User: My target is the ribonuclease VapC from Aurantimonadaceae, possibly just one domain of it, and I have a 94-residue minibinder.

Target: MKGYLIDTNVISTLAPRKKTFSPSFAHWLRQTDRDGLVFMSVVTLHELERGIERLDLRGATAKAGELRKWLETVLVEFGGAFLPVDLPTAALSGKLEARAIARGGNPGIGDALIAGTAHVNGLTVITENARDFAMFGVCHLLPSQAASI

Starting binder: MPFASLREVFARRSGRSDPDKRAELFEKYADEFERALRARERSDDDGERDDLADALEDIASVFLSYWFFFGADDPRSRRLFDEFMRLLARFLAA

This is the structural model for those sequences.
């Protein structure tokens, strides 16, 4: 069986009123989740909370409230699927980040931690940012590619 | 060794989605929606009525998105969806 790690931007397309919503990807995601093969990183939770809080602090309080309700649904459905940043993950992600920077990239700590999580756990990353994850040397797919499985 | 077995990764996954928690969340949002709807029905202030309509639309957007992704195959969630749709119809008729 092949397990998948959904990055932050991809899970965000499931939020209410998103124009980037894809029916075929949503179908694939629901079926794959029913099989117990969908995972997320605790880094994704951090990024979602940060984004929602920033909206609230900037005065977009109604939008922040809507997204907080949505995040509540994510935690009910996916709370058991969140993977930690453990010692092997932290160590590997630091190496991957330094290697990417040495090659002229600027991937950010979040993507490096997600890549480390996927590598340590043998997961394929579902991401719109194929270039950065190719640079990390982890298996990755676009949402459209995953939907075609 | 780049990969723990899928069995080991799968075993770390605890707390598969719980139909009871899902139903509780649908009930929570339906209750919030009904309370806001009743408040709007009682209000004589056009500004307050508009603000409540916006809140009602936001709750419905979350409810319907959640139903679409996770609720459709669960008989308990279907009953709660039917109840919610009656509340939504009452809002849209006003």
């Amino acid at each position: 069986m092949k397990g998948y790690l959904i990055d932050t931007n991809v899970i965000s397309t499931l939020a209410p009123r998103k124009k980037t919503f894809s029916p075929s990807f949503a179908h694939w995601l629901r079926q794959t989740d029913r099989d117990g093969l969908v995972f997320m990183s605790v880094v994704t939770l951090h990024e979602l909370e940060r984004g929602i809080e920033r909206l609230d602090l900037r005065g977009a309080t109604a939008k922040a409230g809507e997204l907080r309700k949505w995040l509540e649904t994510v935690l009910v459905e996916f709370g058991g699927a969140f993977l930690p940043v453990d010692l092997p993950t932290a160590a590997l992600s630091g190496k991957l980040e330094a290697r990417a920077i040495a090659r002229g990239g600027n991937p950010g700590i979040g993507d490096a931690l997600i890549a480390g999580t996927a590598h340590v756990n043998g997961l394929t990353v579902i991401t719109e940012n194929a270039r950065d994850f190719a640079m990390f040397g982890v298996c990755h797919l676009l949402p459209s590619q995953a939907a075609s499985i | 060794m780049p990969f723990a077995s899928l069995r080991e990764v799968f075993a770390r996954r605890s707390g598969r989605s719980d139909p009871d928690k899902r139903a509780e969340l649908f009930e929570k949002y339906a209750d919030e929606f009904e309370r806001a709807l009743r408040a709007r029905e009682r209000s004589d202030d056009d500004g307050e009525r508009d603000d409540l309509a916006d809140a009602l639309e936001d709750i419905a957007s979350v409810f319907l998105s959640y139903w679409f992704f996770f609720g459709a195959d669960d008989p308990r969630s279907r009953r709660l969806f039917d109840e919610f749709m009656r509340l939504l119809a009452r809002f849209l008729a006003a």

What is the site like?

Model: It is mostly helical, mixing charged and hydrophobic side chains along the target's E66 to A81. Nearby lie target D33 and R34 and the stretch from L14 to F21. All structures and outcomes here are computed, with none measured by experiment.

User: Is S65Q in the binder predicted to be good or bad for binding?

Model: Neither. In binder helix 3, serine only grazes target L14 and P16. The longer glutamine hydrogen-bonds to the L14 backbone, and binder R16 gains contact with target R34, but without clear benefit. The starting design remains the current lead.

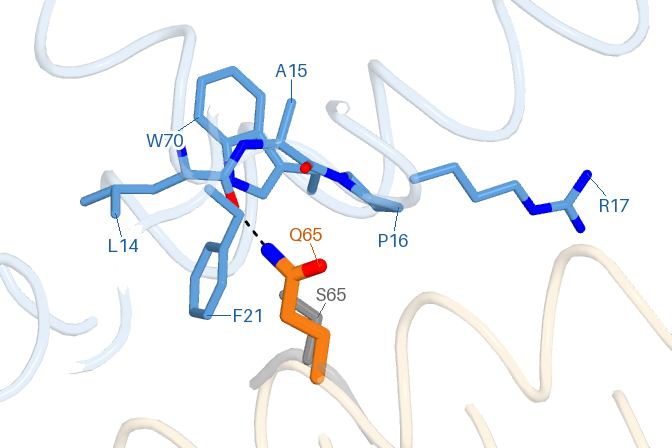
Binder S65Q near target L14, A15 and P16, with the old side chain gray, the new one orange and target residues blue. Throughout, dashed lines are the polar contacts of just the one model drawn; the text goes by what most predictions agree on, which may be fewer bonds.

User: Does the R22S design show enhanced predicted affinity over the current lead?

Model: No, greatly diminished. R22, in binder helix 2, forms a salt bridge with target E77. Serine is short and uncharged, and the design has no reliable placement on the target, suggesting that this charge pair anchors it.

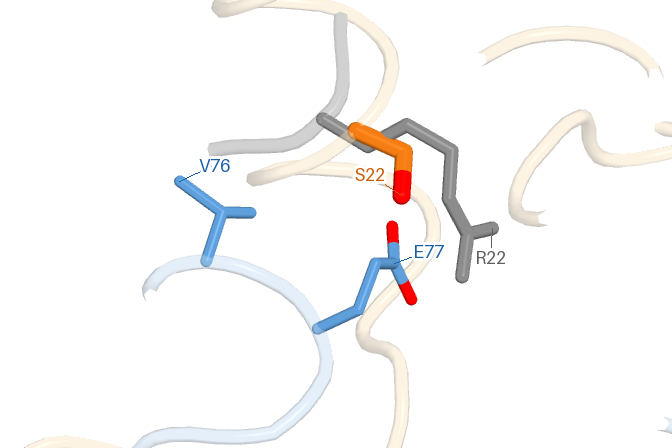
Binder R22S overlaid on the lead's pose, with target V76 and E77.

User: Quick sanity check on P19R: predicted gain, loss, or wash?

Model: A wash. Neither proline nor arginine at this spot in binder helix 2 touches the target consistently, so the new charge apparently finds no partner. The lead stands.

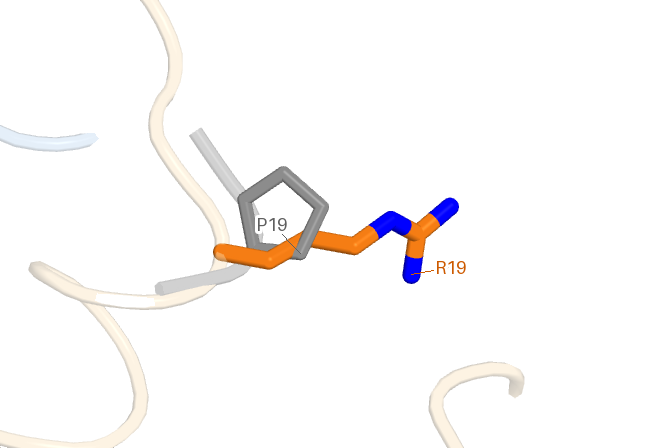
Binder P19R, with no target residue close enough to draw.

User: Characterise the modelled effect of R13Q on binding.

Model: Strongly unfavourable. From binder helix 1, R13 makes a salt bridge with target D33, hydrogen-bonds to the V38 backbone and rests against F39 and A81. With glutamine, the binding mode becomes uncertain. It can still hydrogen-bond, so arginine's charge and reach are probably what it lacks.

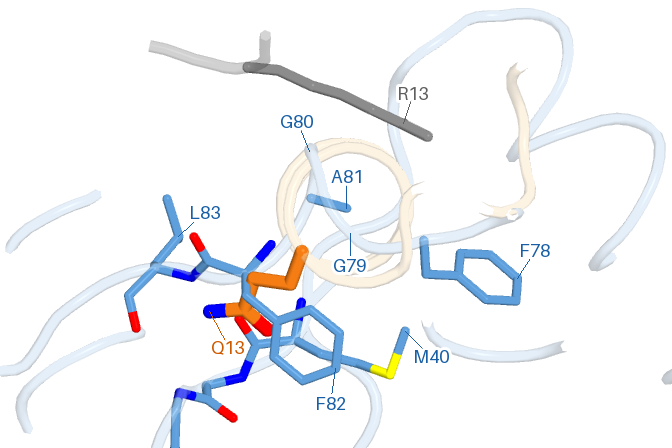
Binder R13Q overlaid on the lead's pose, with target residues including F78, G80 and A81.

User: Hypothetically, would Y29F make binding worse or better?

Model: Much worse, by prediction. Y29 in binder helix 2 lies against target K69 and hydrogen-bonds to its backbone and to E72. Phenylalanine keeps the ring but yields no dependable complex, which points to the missing hydroxyl and its polar contacts.

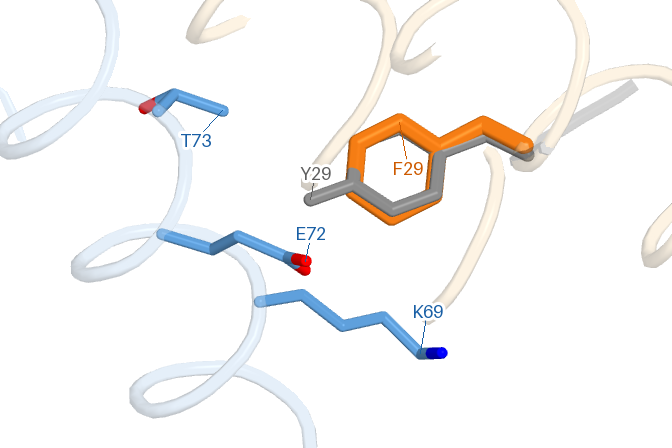
Binder Y29F overlaid on the lead's pose, with target K69, E72 and T73.

User: Are F3I, A4L and R13Q together good or bad for predicted binding?

Model: Very bad, with no trustworthy docking. Binder F3 and A4 sit in the opening loop without lasting target contacts. R13Q again removes the charge that pairs with target D33 and is damaging enough alone, so this says little about the other replacements.

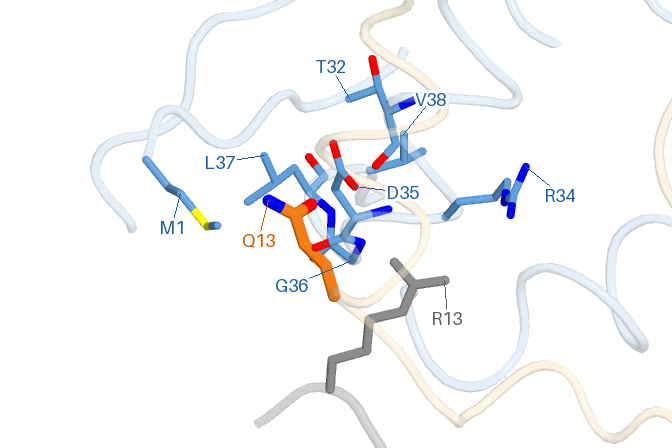
Binder R13Q overlaid on the lead's pose, with target residues including R34, G36 and V38.

User: Does the design with M1S and F3I show enhanced affinity?

Model: No, predicted affinity falls sharply, and the binder's position is unresolved. Neither of these binder loop residues holds onto the target in the lead, so the contacts don't explain the loss.

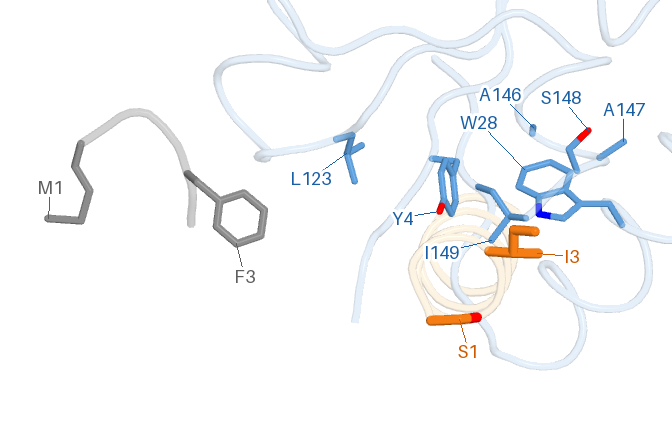
Binder M1S and F3I overlaid on the lead's pose, with target residues including Y4, W28 and L123.

User: D18H, S61A and S65Q together: gain, loss, or wash?

Model: A predicted gain, and this becomes the current lead. In binder helix 3, A61 trades serine's hydrogen bond to target R17 for packing against it. Q65 hydrogen-bonds to the backbone of target L14 and A15 and leans on P16, while binder D58 gains contact with target E66. Binder position 18, in helix 2, has no stable contact before or after.

A closer fit to the target loop may be responsible. S65Q alone is neutral, so the other replacements seem to contribute, but their shares are unknown.

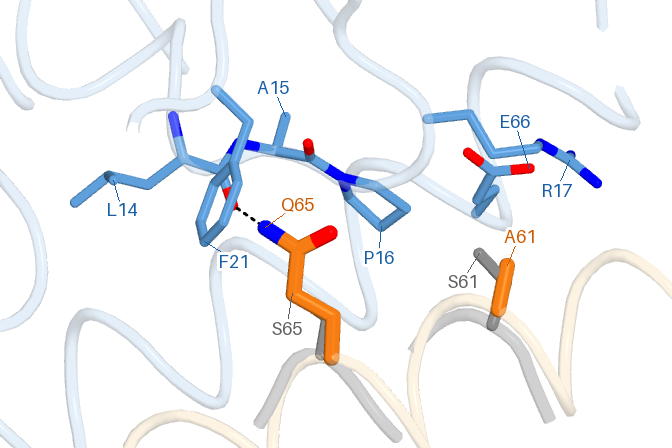
Binder S65Q and S61A with target L14, A15, P16 and R17.

User: How would you characterise the combination F3N, S17E and R22H?

Model: Very unfavourable: predicted binding suffers and no clear pose emerges. Binder loop residues F3 and S17 lack persistent contacts in the current lead, whereas R22 pairs with target E77. Histidine is shorter and mostly uncharged, so R22H is the likeliest cause, echoing R22S, though it isn't isolated here.

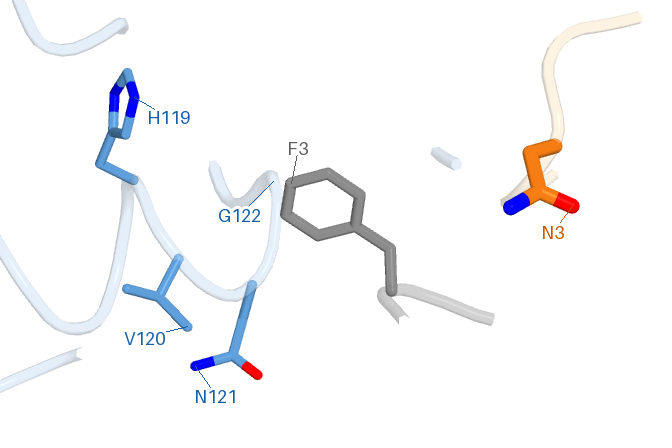
Binder F3N overlaid on the lead's pose, with target H119, V120, N121 and G122.

User: Would G15S, R16Q and L25P together make it worse or better?

Model: Far worse in the model, which cannot place it reliably. Binder G15 has no regular target contact, R16 hydrogen-bonds to the target D33 backbone, and binder L25 nestles against target E72, T73 and V76. Proline could both spoil that packing and disrupt helix 2, but the replacements can't be judged separately.

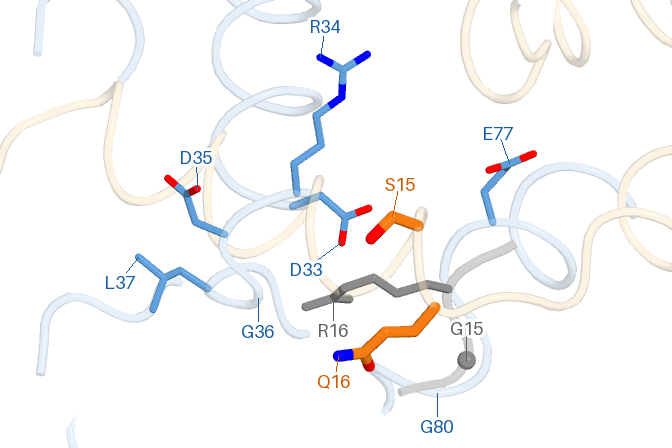
Binder R16Q and G15S overlaid on the lead's pose, with target residues including D33, R34 and E77.

User: R7L with K21S: good or bad for binding?

Model: Predicted to be very bad, leaving the binding mode in doubt. R7 in binder helix 1 has no consistent target partner, while K21 in helix 2 touches target V76. Serine may be too short for that contact. Both replacements also remove positive charge, so the cause is unclear.

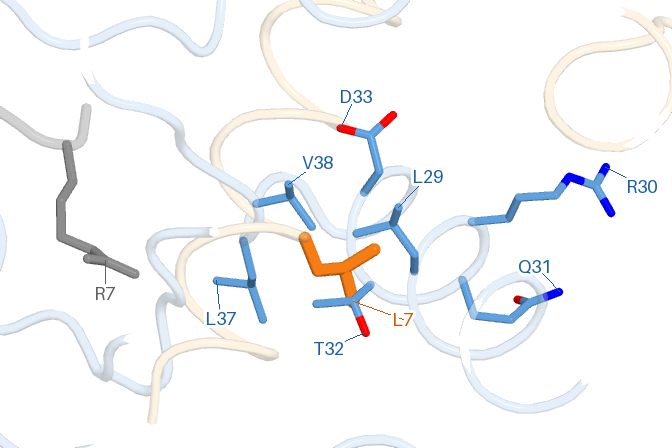
Binder R7L overlaid on the lead's pose, with target residues including R30, D33 and V38.

User: Does F3I alone enhance predicted affinity over the current lead?

Model: No, it is comparable, and the lead is unchanged. Neither side chain at this binder position engages the target steadily. That suggests M1S, or the pairing, explains the loss with M1S and F3I, although that design comes from a different lead.

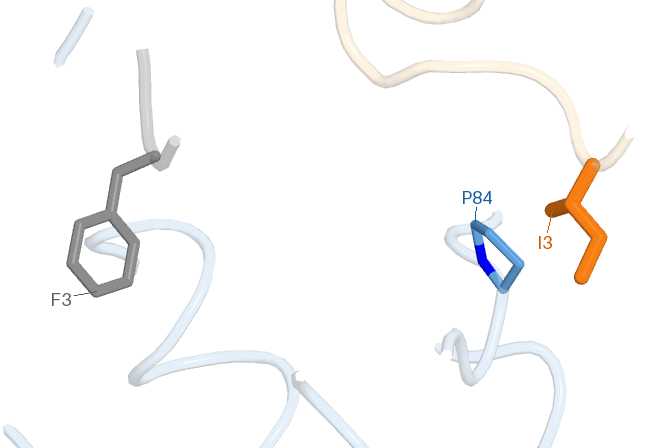
Binder F3I near target P84, with the old binder overlaid on the new pose.

User: Quick check on E32Y with Y66H: gain, loss, or wash?

Model: A large predicted loss, with no convincing bound arrangement. E32 in binder helix 2 forms a salt bridge with target K69, which neutral tyrosine cannot reproduce. Binder Y66, in helix 3, covers target T73 and E77 and hydrogen-bonds to E77, and histidine has less reach. Either change, or both, could be responsible.

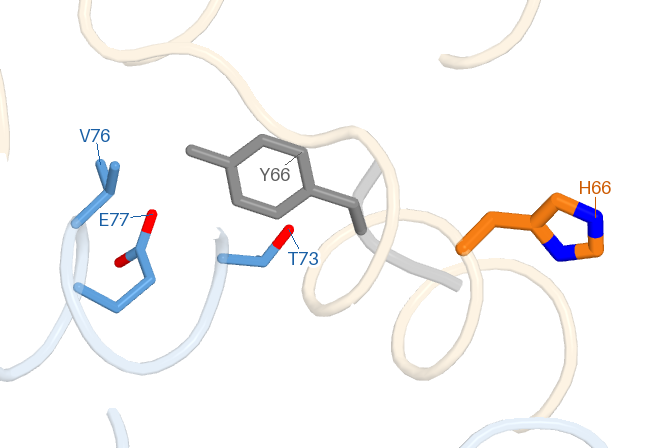
Binder Y66H with target T73, V76 and E77.

User: Characterise the effect of D58S.

Model: Favourable: predicted binding improves, making this the current lead. D58 in binder helix 3 forms a salt bridge with target R17 but also presses against the like-charged target E66. Serine gives up the bridge and hydrogen-bonds to E66 while staying in contact with it. Relieving the repulsion seems to outweigh the lost charge pair. Binder K21 also lets go of target V76, so that contact looks dispensable here.

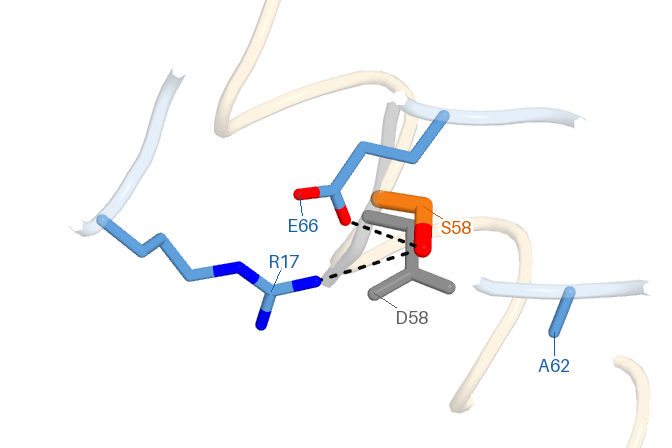
Binder D58S with target R17, A62 and E66.

User: Hypothetically, would S77A make the binder worse or better?

Model: Neither, by prediction. This position in binder helix 4 makes no sustained target contact as serine or alanine, so the hydroxyl presumably offers the interface nothing. The replacement isn't kept.

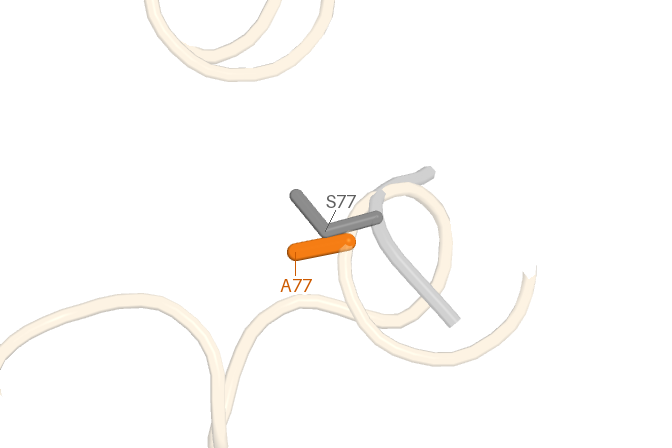
Binder S77A, with no target residue near enough to show.

User: Is R38E with F69L good or bad for binding?

Model: Good in the prediction, and both carry forward. Position 38 in binder helix 2 has no settled target contact with either charge. In helix 3, binder F69 contacts target L14, F21 and A26, and its backbone hydrogen-bonds to R30. Leucine keeps only L14 and F21. Meanwhile, binder V62 gains contact with target P16, and binder Q65 loses its bond to the target A15 backbone.

The smaller hydrophobe may let the helix sit better, but the contacts give no clear explanation, and R38E could contribute.

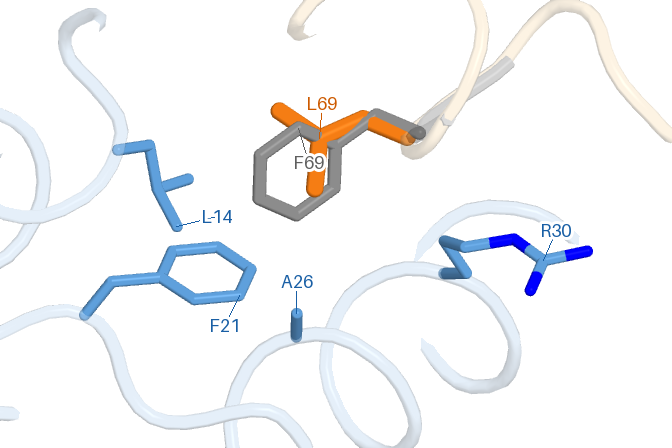
Binder F69L with target L14, F21, A26 and R30.

User: Which design is best overall?

Model: That one, carrying D18H, R38E, D58S, S61A, S65Q and F69L. It is predicted to bind far better than the start, with a confidently modelled interface in which binder H18 now touches target E77 and hydrogen-bonds to its backbone.

Final binder: MPFASLREVFARRSGRSHPDKRAELFEKYADEFERALEARERSDDDGERDDLADALESIAAVFLQYWFLFGADDPRSRRLFDEFMRLLARFLAA

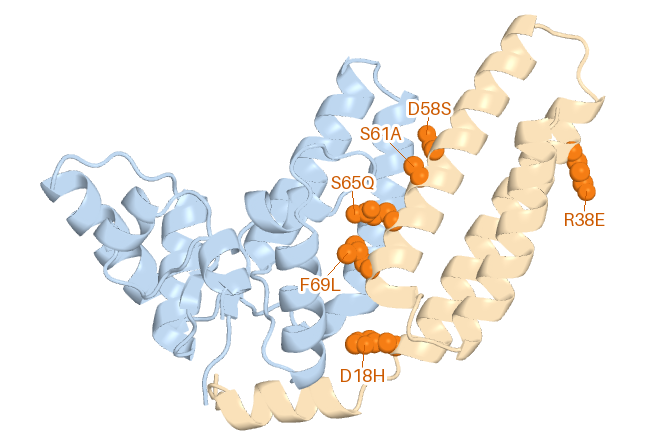
The whole final complex, with the target pale blue, the binder pale orange and side chains that differ from the start as orange spheres.

User: What does this target want from a binder?

Model: The predictions favor arginine at binder positions 13 and 22, facing target D33 and E77, and tyrosine at 29, hydrogen-bonding to target E72 and the K69 backbone. Binder position 58 does better with small, neutral serine than with aspartate beside target E66.

With less certainty, since the evidence comes from combined replacements, they favor keeping binder L25 against target V76, binder E32 opposite target K69, and binder Y66 over target T73 and E77. Binder A61, Q65 and L69 offer a small side chain, a backbone-binding amide and an aliphatic hydrophobe to the target's stretch from L14 to F21.

They argue against shortening or neutralising the anchoring arginines, dropping the hydroxyl of binder Y29, placing an acid next to target E66, and probably putting proline in the middle of an interface helix. Single replacements at binder positions 3, 19 and 77, which lack steady target contacts, bring no predicted benefit.